# Mutating a nanobody against a MoaD/ThiS family protein

The target is a MoaD/ThiS family protein from Pseudomonadota.

Target sequence: MLNVKVATRLREIYEIPPGAYKVEADTVDSVIAKLDADFPGIRGDVLLQEGGVRPDVVIYLDGEPLAATETARSVAGVSTMRIVQAMAGG

Starting nanobody, numbered sequentially: QVQLQESGGGLVQPGGSLRLSCAASGSDFSIDFFGWYRQPPGKQREWVATILDNGRAYYADSVKGRFAISRDNAKNTVYLQMNDLKPEDTAVYYCNAVYDDGMSWGQGTQVTVSS

Co-folded model of the target and the binder:
Amino acid sequence: MLNVKVATRLREIYEIPPGAYKVEADTVDSVIAKLDADFPGIRGDVLLQEGGVRPDVVIYLDGEPLAATETARSVAGVSTMRIVQAMAGG
Amino acid sequence: QVQLQESGGGLVQPGGSLRLSCAASGSDFSIDFFGWYRQPPGKQREWVATILDNGRAYYADSVKGRFAISRDNAKNTVYLQMNDLKPEDTAVYYCNAVYDDGMSWGQGTQVTVSS
């Protein structure tokens, strides 16, 4: 069971309830697919159409950032996935 | 907006130590976690370590046992203690801070490990 924490802006847009979204999936891609099934459209705000993480997003597996091209990476042994928006800070 | 300032870089001999600091200032956002990254000469930036708001730390395999990340939440400052430094640790070191609706990066501090 993986906990997914979605960026605040995306949670507001897609009306995702507060707290961690719980999911069982094998890879980063399949986690995002299941999230999209529950909140249609969110995949496009996380991943590029042809695959890979969008440049304005970073995915963390526990404390490790995922390389943008590695969305087929296994989530086995991962407790928490964080989807973070890499907004232009001040 | 969170602004970050690194300090503590420099030239050190192999086997030596340095302590990097990164102070966050600016908006009233609560910092969820800090990270350290590095960019070796001619290479892409790579992750080094992350520390969560609860103090749990994670490390890249290449630095485990040699580097220690810590944070002072009262000062919104993150530290990287680097021990047993090697020439391959030479890089510009960047901190980042992740908060509710974004992330910020520092300007970087140069670490050079050379005889």
């Amino acid at each position: 069971m993986l906990n997914v924490k979605v960026a605040t802006r995306l949670r507001e847009i897609y009306e995702i309830p507060p707290g961690a979204y719980k999911v069982e999936a094998d890879t980063v891609d399949s986690v995002i697919a299941k999230l999209d099934a529950d909140f249609p459209g969110i995949r496009g705000d996380v991943l590029l159409q042809e695959g890979g993480v969008r440049p304005d997003v970073v995915i963390y597996l526990d404390g490790e950032p995922l390389a943008a091209t590695e969305t087929a990476r296994s989530v086995a042994g991962v407790s928490t996935m964080r989807i973070v928006q890499a907004m232009a800070g001040g | 907006q969170v602004q970050l300032q690194e300090s503590g870089g420099g030239l050190v001999q192999p086997g030596g130590s340095l302590r990097l600091s990164c102070a966050a200032s600016g908006s009233d956002f609560s910092i969820d976690f800090f990270g350290w990254y590095r960019q070796p000469p001619g290479k892409q930036r790579e992750w080094v370590a992350t520390i969560l708001d609860n103090g749990r730390a994670y490390y890249a395999d290449s630095v485990k046992g040699r580097f220690a990340i810590s944070r002072d939440n009262a000062k919104n400052t993150v530290y990287l203690q680097m021990n047993d430094l090697k020439p391959e640790d030479t890089a510009v070191y960047y901190c980042n801070a992740v908060y509710d609706d974004g992330m910020s990066w520092g300007q970087g501090t140069q670490v050079t490990v050379s005889s």

All structures and binding outcomes here are computed predictions, not measurements.

## F33W and Y58E

Problem: If we introduce F33W and Y58E, should we expect the binder to improve?

Solution: No, expect a steep decline. In the starting nanobody, F33 (CDR1) rests against target Y60 and R82, and Y58 (CDR2) against target D62 and G63. The variant cannot be placed reliably. Tryptophan's bulk or glutamate's charge near target D62 could be responsible.

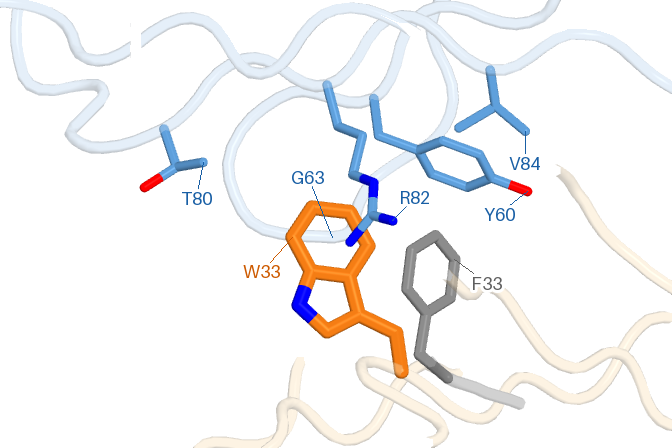
F33W near target Y60 and R82, with the old side chain gray, the new one orange and target residues blue. Only one of the repeated predictions is pictured each time, with dashes for its possible hydrogen bonds; the description keeps to bonds found in a majority of the models.

## T50S

Problem: Is the T50S variant predicted to be the better binder?

Solution: Yes, predicted better, and it becomes the current lead. This CDR2 mutation removes a methyl group but keeps the hydrogen bond to the target's G63 backbone. Binder D32 and F33 gain contact with target R82 and G63, respectively, suggesting a closer fit, although framework Y37 loses its hydrogen bond to target Y60.

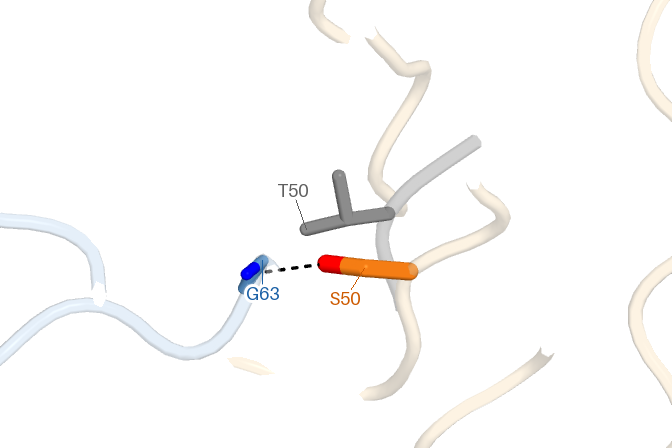
T50S beside target G63.

## L52Y and D101G

Problem: Are L52Y and D101G likely to reinforce the interaction?

Solution: No, it is predicted to be badly undermined. In CDR2, tyrosine packs against target D62 and G63, which leucine only grazes, and hydrogen-bonds to the G63 backbone. Position 101 in CDR3 stays peripheral. Binder D32 loses packing against target R82, but the contacts hardly explain so large a drop.

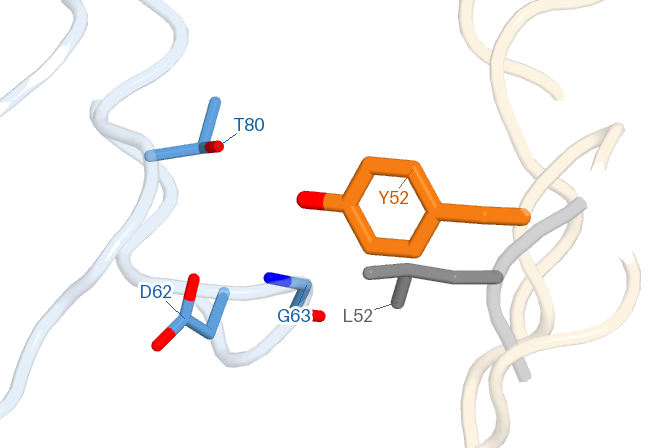
L52Y beside target D62, G63 and T80.

## L52F and Y58R

Problem: Should L52F and Y58R go into the affinity-maturation round?

Solution: Optional; predicted binding seems unaffected, and the current lead stays. Phenylalanine firms up the contact with target D62. Arginine keeps tyrosine's packing there, adding hydrogen bonds to the target's L61 and D62 backbone and a salt bridge to E64. Losses elsewhere, including binder M103 against target Y60, may offset these gains.

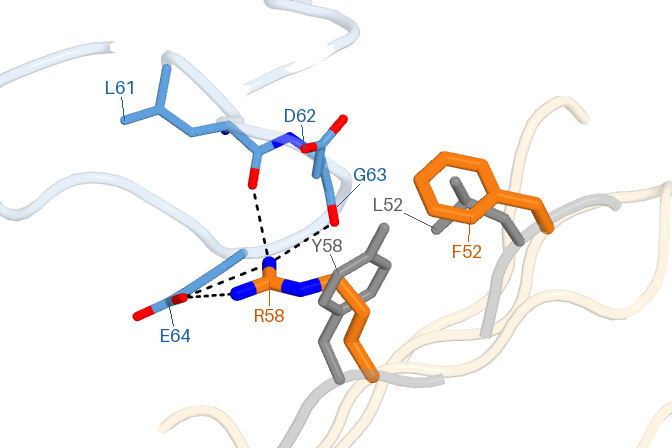
Y58R and L52F along target L61 to E64.

## D32Y and M103F

Problem: Should we expect an improvement from D32Y and M103F?

Solution: No, expect no meaningful change, and neither is kept. In CDR1, tyrosine still touches target R82 but cannot form aspartate's salt bridge. In CDR3, phenylalanine trades methionine's contacts with target Y60 and V84 for A86. A new backbone hydrogen bond between binder G102 and target Q85 may compensate.

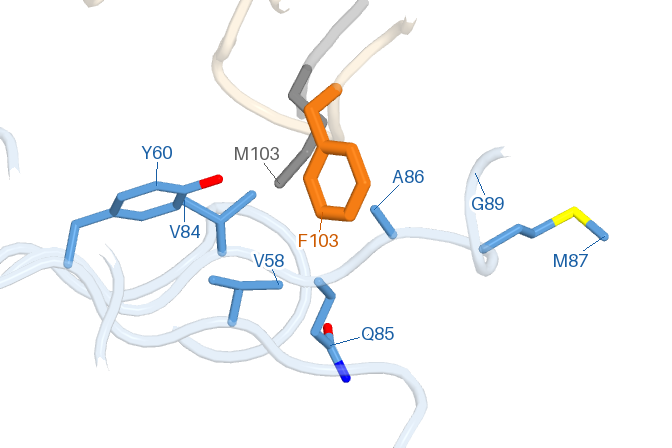
M103F among target V58, Y60, V84 and A86.

## Y99H and D101Q

Problem: Is the variant with Y99H and D101Q predicted to bind better?

Solution: Yes, predicted better, and both join the current lead. Neither CDR3 position grips the target before or after, though the faint contact at 101 moves from target T8 to M87. The benefit may be indirect: binder Y37 regains its hydrogen bond to target Y60, and binder M103 reaches target A86.

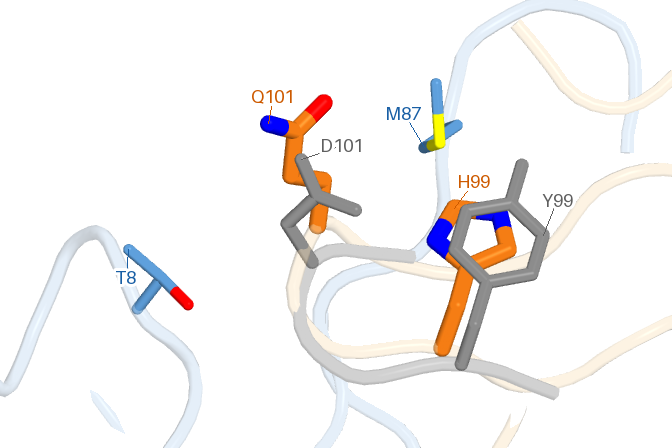
D101Q and Y99H with target T8 and M87.

## D100N

Problem: Is the interaction likely to be reinforced by D100N?

Solution: No, it is predicted to be undermined. Both CDR3 residues hydrogen-bond to target T8 through their own backbone, so the contacts offer no explanation. Because asparagine has nearly aspartate's shape, the negative charge probably matters.

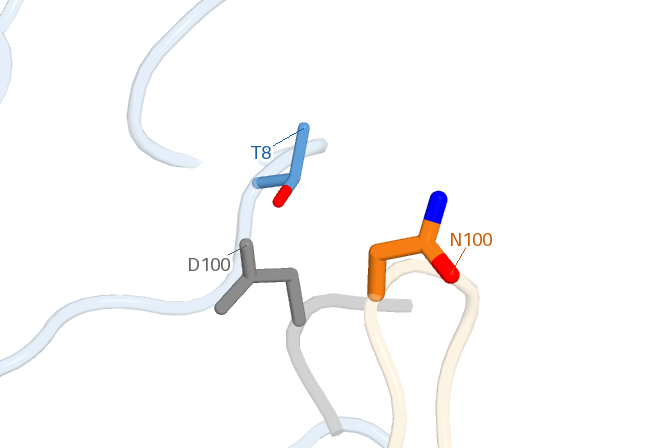
D100N beside target T8.

## Y58K and G102L

Problem: Do Y58K and G102L belong in the affinity-maturation round?

Solution: No; they seem to undermine predicted binding. Lysine gives up tyrosine's contact with target G63 for a salt bridge to E64 and a hydrogen bond to the L61 backbone. Leucine in CDR3, like glycine, only skims the target. Losing the aromatic ring or glycine's flexibility may outweigh the new bonds.

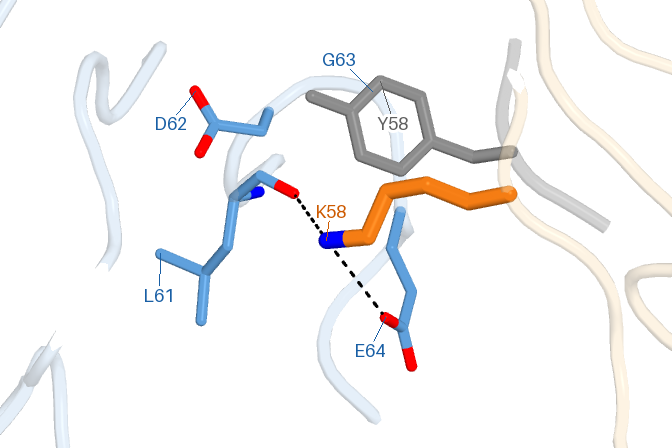
Y58K along target L61 to E64.

## D100L and M103V

Problem: If we introduce D100L and M103V, should the binder improve?

Solution: No, expect a decline. Binder position 100 loses its backbone hydrogen bond to target T8. Valine, shorter than methionine, touches target Y60 and V84 but misses V58 and A86. Either loss could contribute.

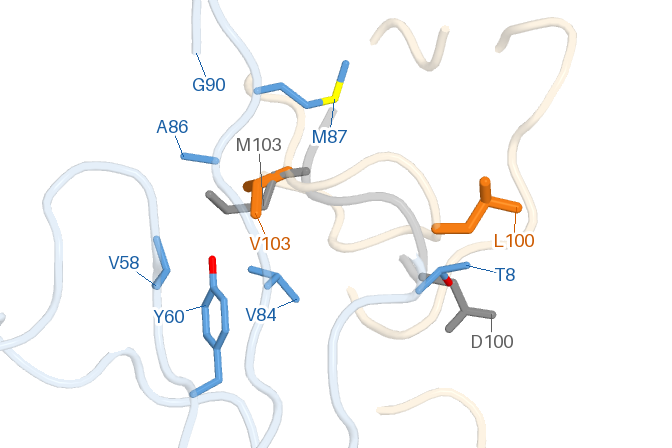
M103V and D100L with target T8, V58, Y60 and V84.

## D32H and G102W

Problem: Are D32H and G102W predicted to make a better binder?

Solution: No, predicted worse. Tryptophan lies against target Q85, M87 and A88, where glycine offers little. Histidine, however, loses aspartate's salt bridge to target R82, which may be worth more than the added packing.

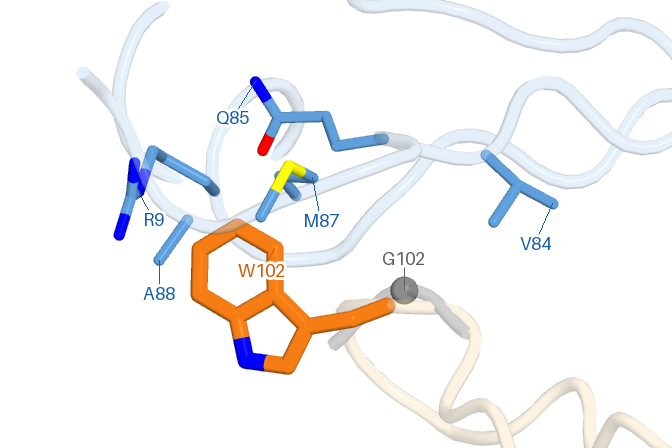
G102W near target Q85, M87 and A88.

## S50M and Y58R

Problem: Is the interaction likely to be reinforced by S50M and Y58R?

Solution: No, it is predicted to be severely undermined. The current lead meets target D62 and G63 through these positions, whereas the variant has no dependable binding arrangement. Since Y58R is tolerated alongside L52F, suspicion falls on methionine, which is longer than serine and lacks its hydroxyl.

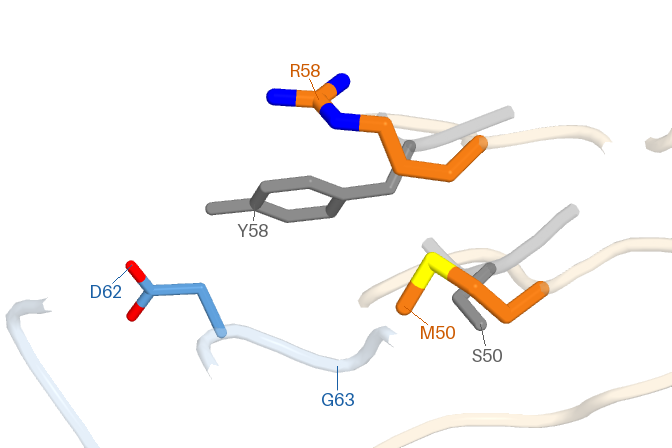
S50M and Y58R with target D62 and G63.

## L52F and M103L

Problem: Should L52F and M103L go into the affinity-maturation round?

Solution: Yes; they seem to boost predicted binding, and both enter the current lead. Phenylalanine turns a glancing contact with target D62 and G63 into packing, and framework W47 gains a hydrogen bond to the G63 backbone. Binder L103 touches target Y60 and A86 more lightly than methionine does. The contacts point toward phenylalanine, but neither mutation can take sole credit.

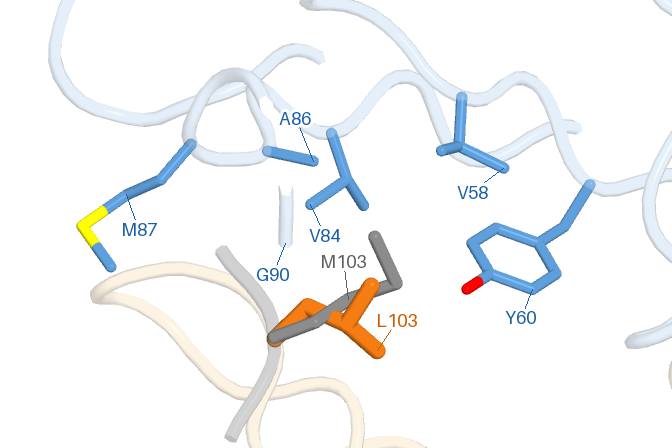
M103L among target V58, Y60, V84 and A86.

## F52K and G102W

Problem: Should we expect F52K and G102W to improve the binder?

Solution: No, expect a large decline. Lysine abandons phenylalanine's packing against target D62 and G63, despite the nearby negative charge. Tryptophan reaches target T8, R9 and M87, and the nanobody shifts, losing its W47 hydrogen bond. Both mutations may disturb the fit.

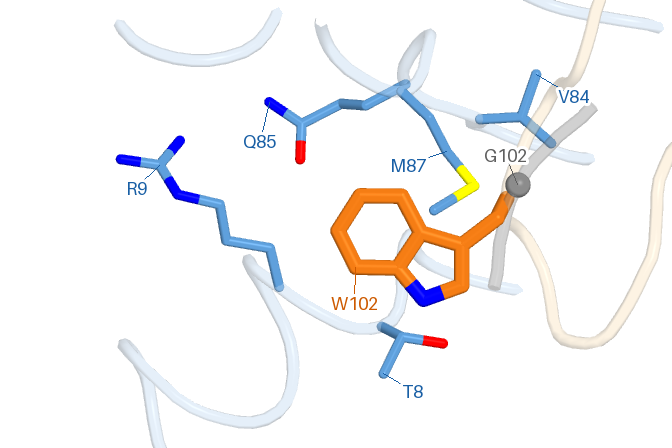
G102W near target T8, R9 and M87.

## D28T and F52L

Problem: Is the variant with D28T and F52L predicted to be the better binder?

Solution: No, predicted worse. Position 28 in CDR1 has no lasting target contact either way. Restoring leucine loosens the contact with target D62 and G63, and binder W47 loses its hydrogen bond. This suggests that the phenylalanine ring helps, though D28T could also matter.

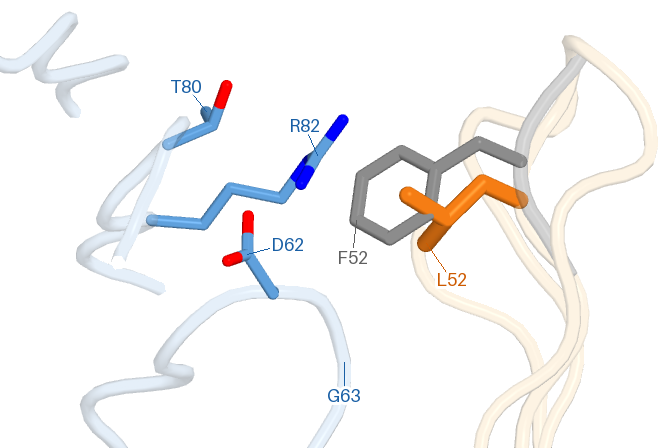
F52L near target D62, G63 and R82.

## L103F

Problem: Is L103F likely to reinforce the interaction?

Solution: No, it is predicted to be greatly undermined. Phenylalanine presses against target V58 and A86, while leucine only brushes this patch, so the contacts do not explain the drop. The rigid ring may strain the fit, but the neutral result of M103F with D32Y suggests that context matters.

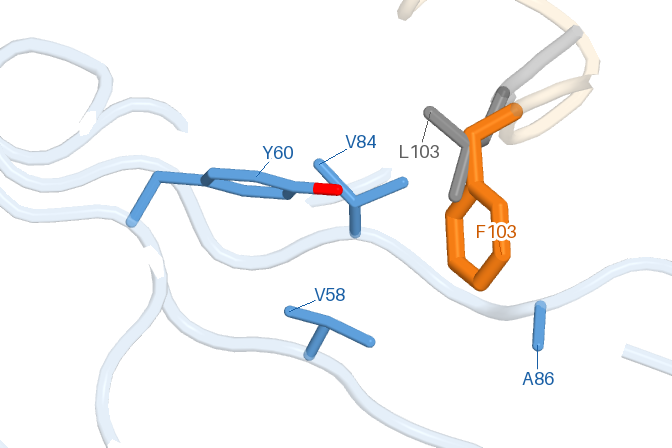
L103F among target V58, Y60, V84 and A86.

## D32Y and D100T

Problem: Should affinity maturation include D32Y and D100T?

Solution: No; they seem to undermine predicted binding sharply. The salt bridge to target R82 and the hydrogen bond to target T8 both disappear. Since D32Y is tolerated alongside M103F, D100T may be the costlier mutation.

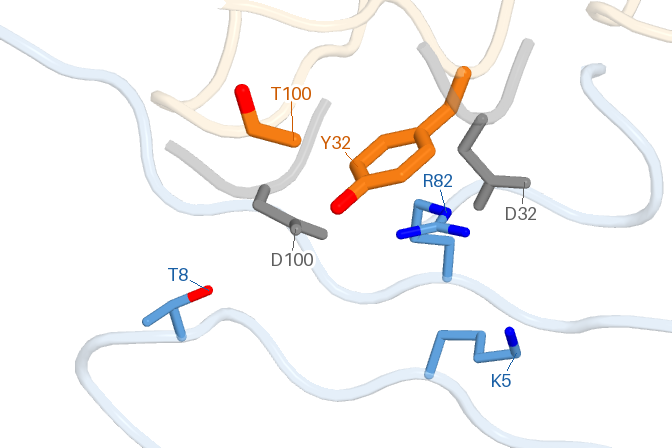
D32Y and D100T with target K5, T8 and R82.

## F33Y and V98K

Problem: If we introduce F33Y and V98K, should we expect improvement?

Solution: No, expect a steep decline. Binder F33 and V98 (CDR3) both lie against target Y60 and R82, and the variant yields no trustworthy placement. Lysine would put a positive charge near that arginine, a plausible cause, though tyrosine's hydroxyl may also interfere.

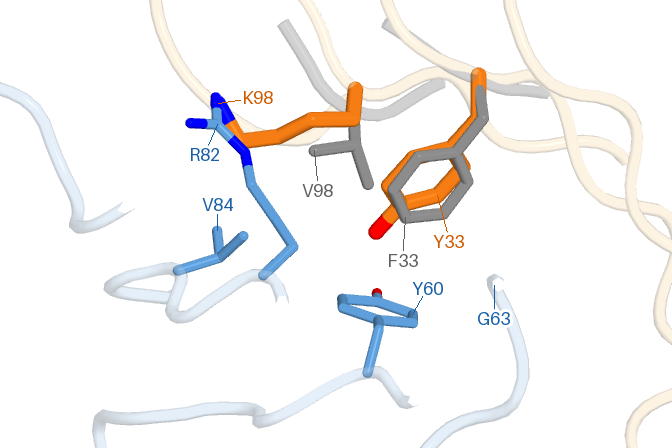
F33Y and V98K laid onto the current lead's pose, with target Y60, G63, R82 and V84.

## What this target wants from a binder

The best design carries T50S, L52F, Y99H, D101Q and M103L. It has a confidently modelled interface and is predicted to bind far better than the start.

Final sequence: QVQLQESGGGLVQPGGSLRLSCAASGSDFSIDFFGWYRQPPGKQREWVASIFDNGRAYYADSVKGRFAISRDNAKNTVYLQMNDLKPEDTAVYYCNAVHDQGLSWGQGTQVTVSS

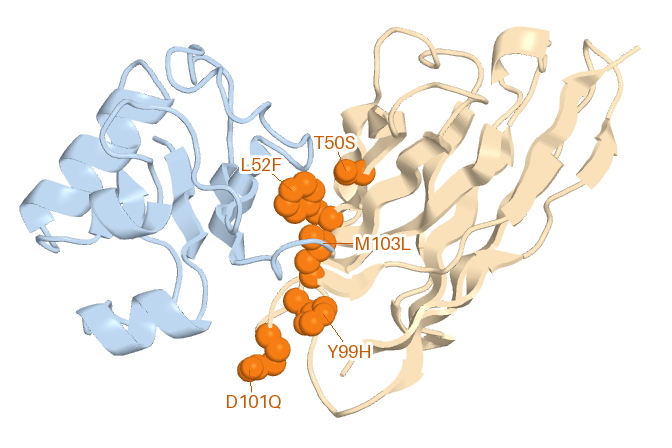
The final complex, with the target pale blue, the binder pale orange and the mutated side chains as orange spheres.

Around the target's D62 to P65 loop, the predictions favor a small hydroxyl side chain at binder position 50 and phenylalanine at 52, alongside the aromatic Y37, W47 and Y58. Against target Y60 and R82, they favor keeping the binder's nonpolar F33 and V98, with its acidic D32 supplying a salt bridge.

In CDR3, they favor H99 and D100, whose backbones hydrogen-bond to target R82 and T8, together with Q101, a small G102 and an aliphatic L103.

They disfavor replacing binder D100 or enlarging L103 to phenylalanine. With less certainty, because the mutations come in pairs, they also disfavor bulk at 50 or 102, larger rings at 33, and lysine at 52, 58 or 98. Extra contacts alone do not ensure better predicted binding.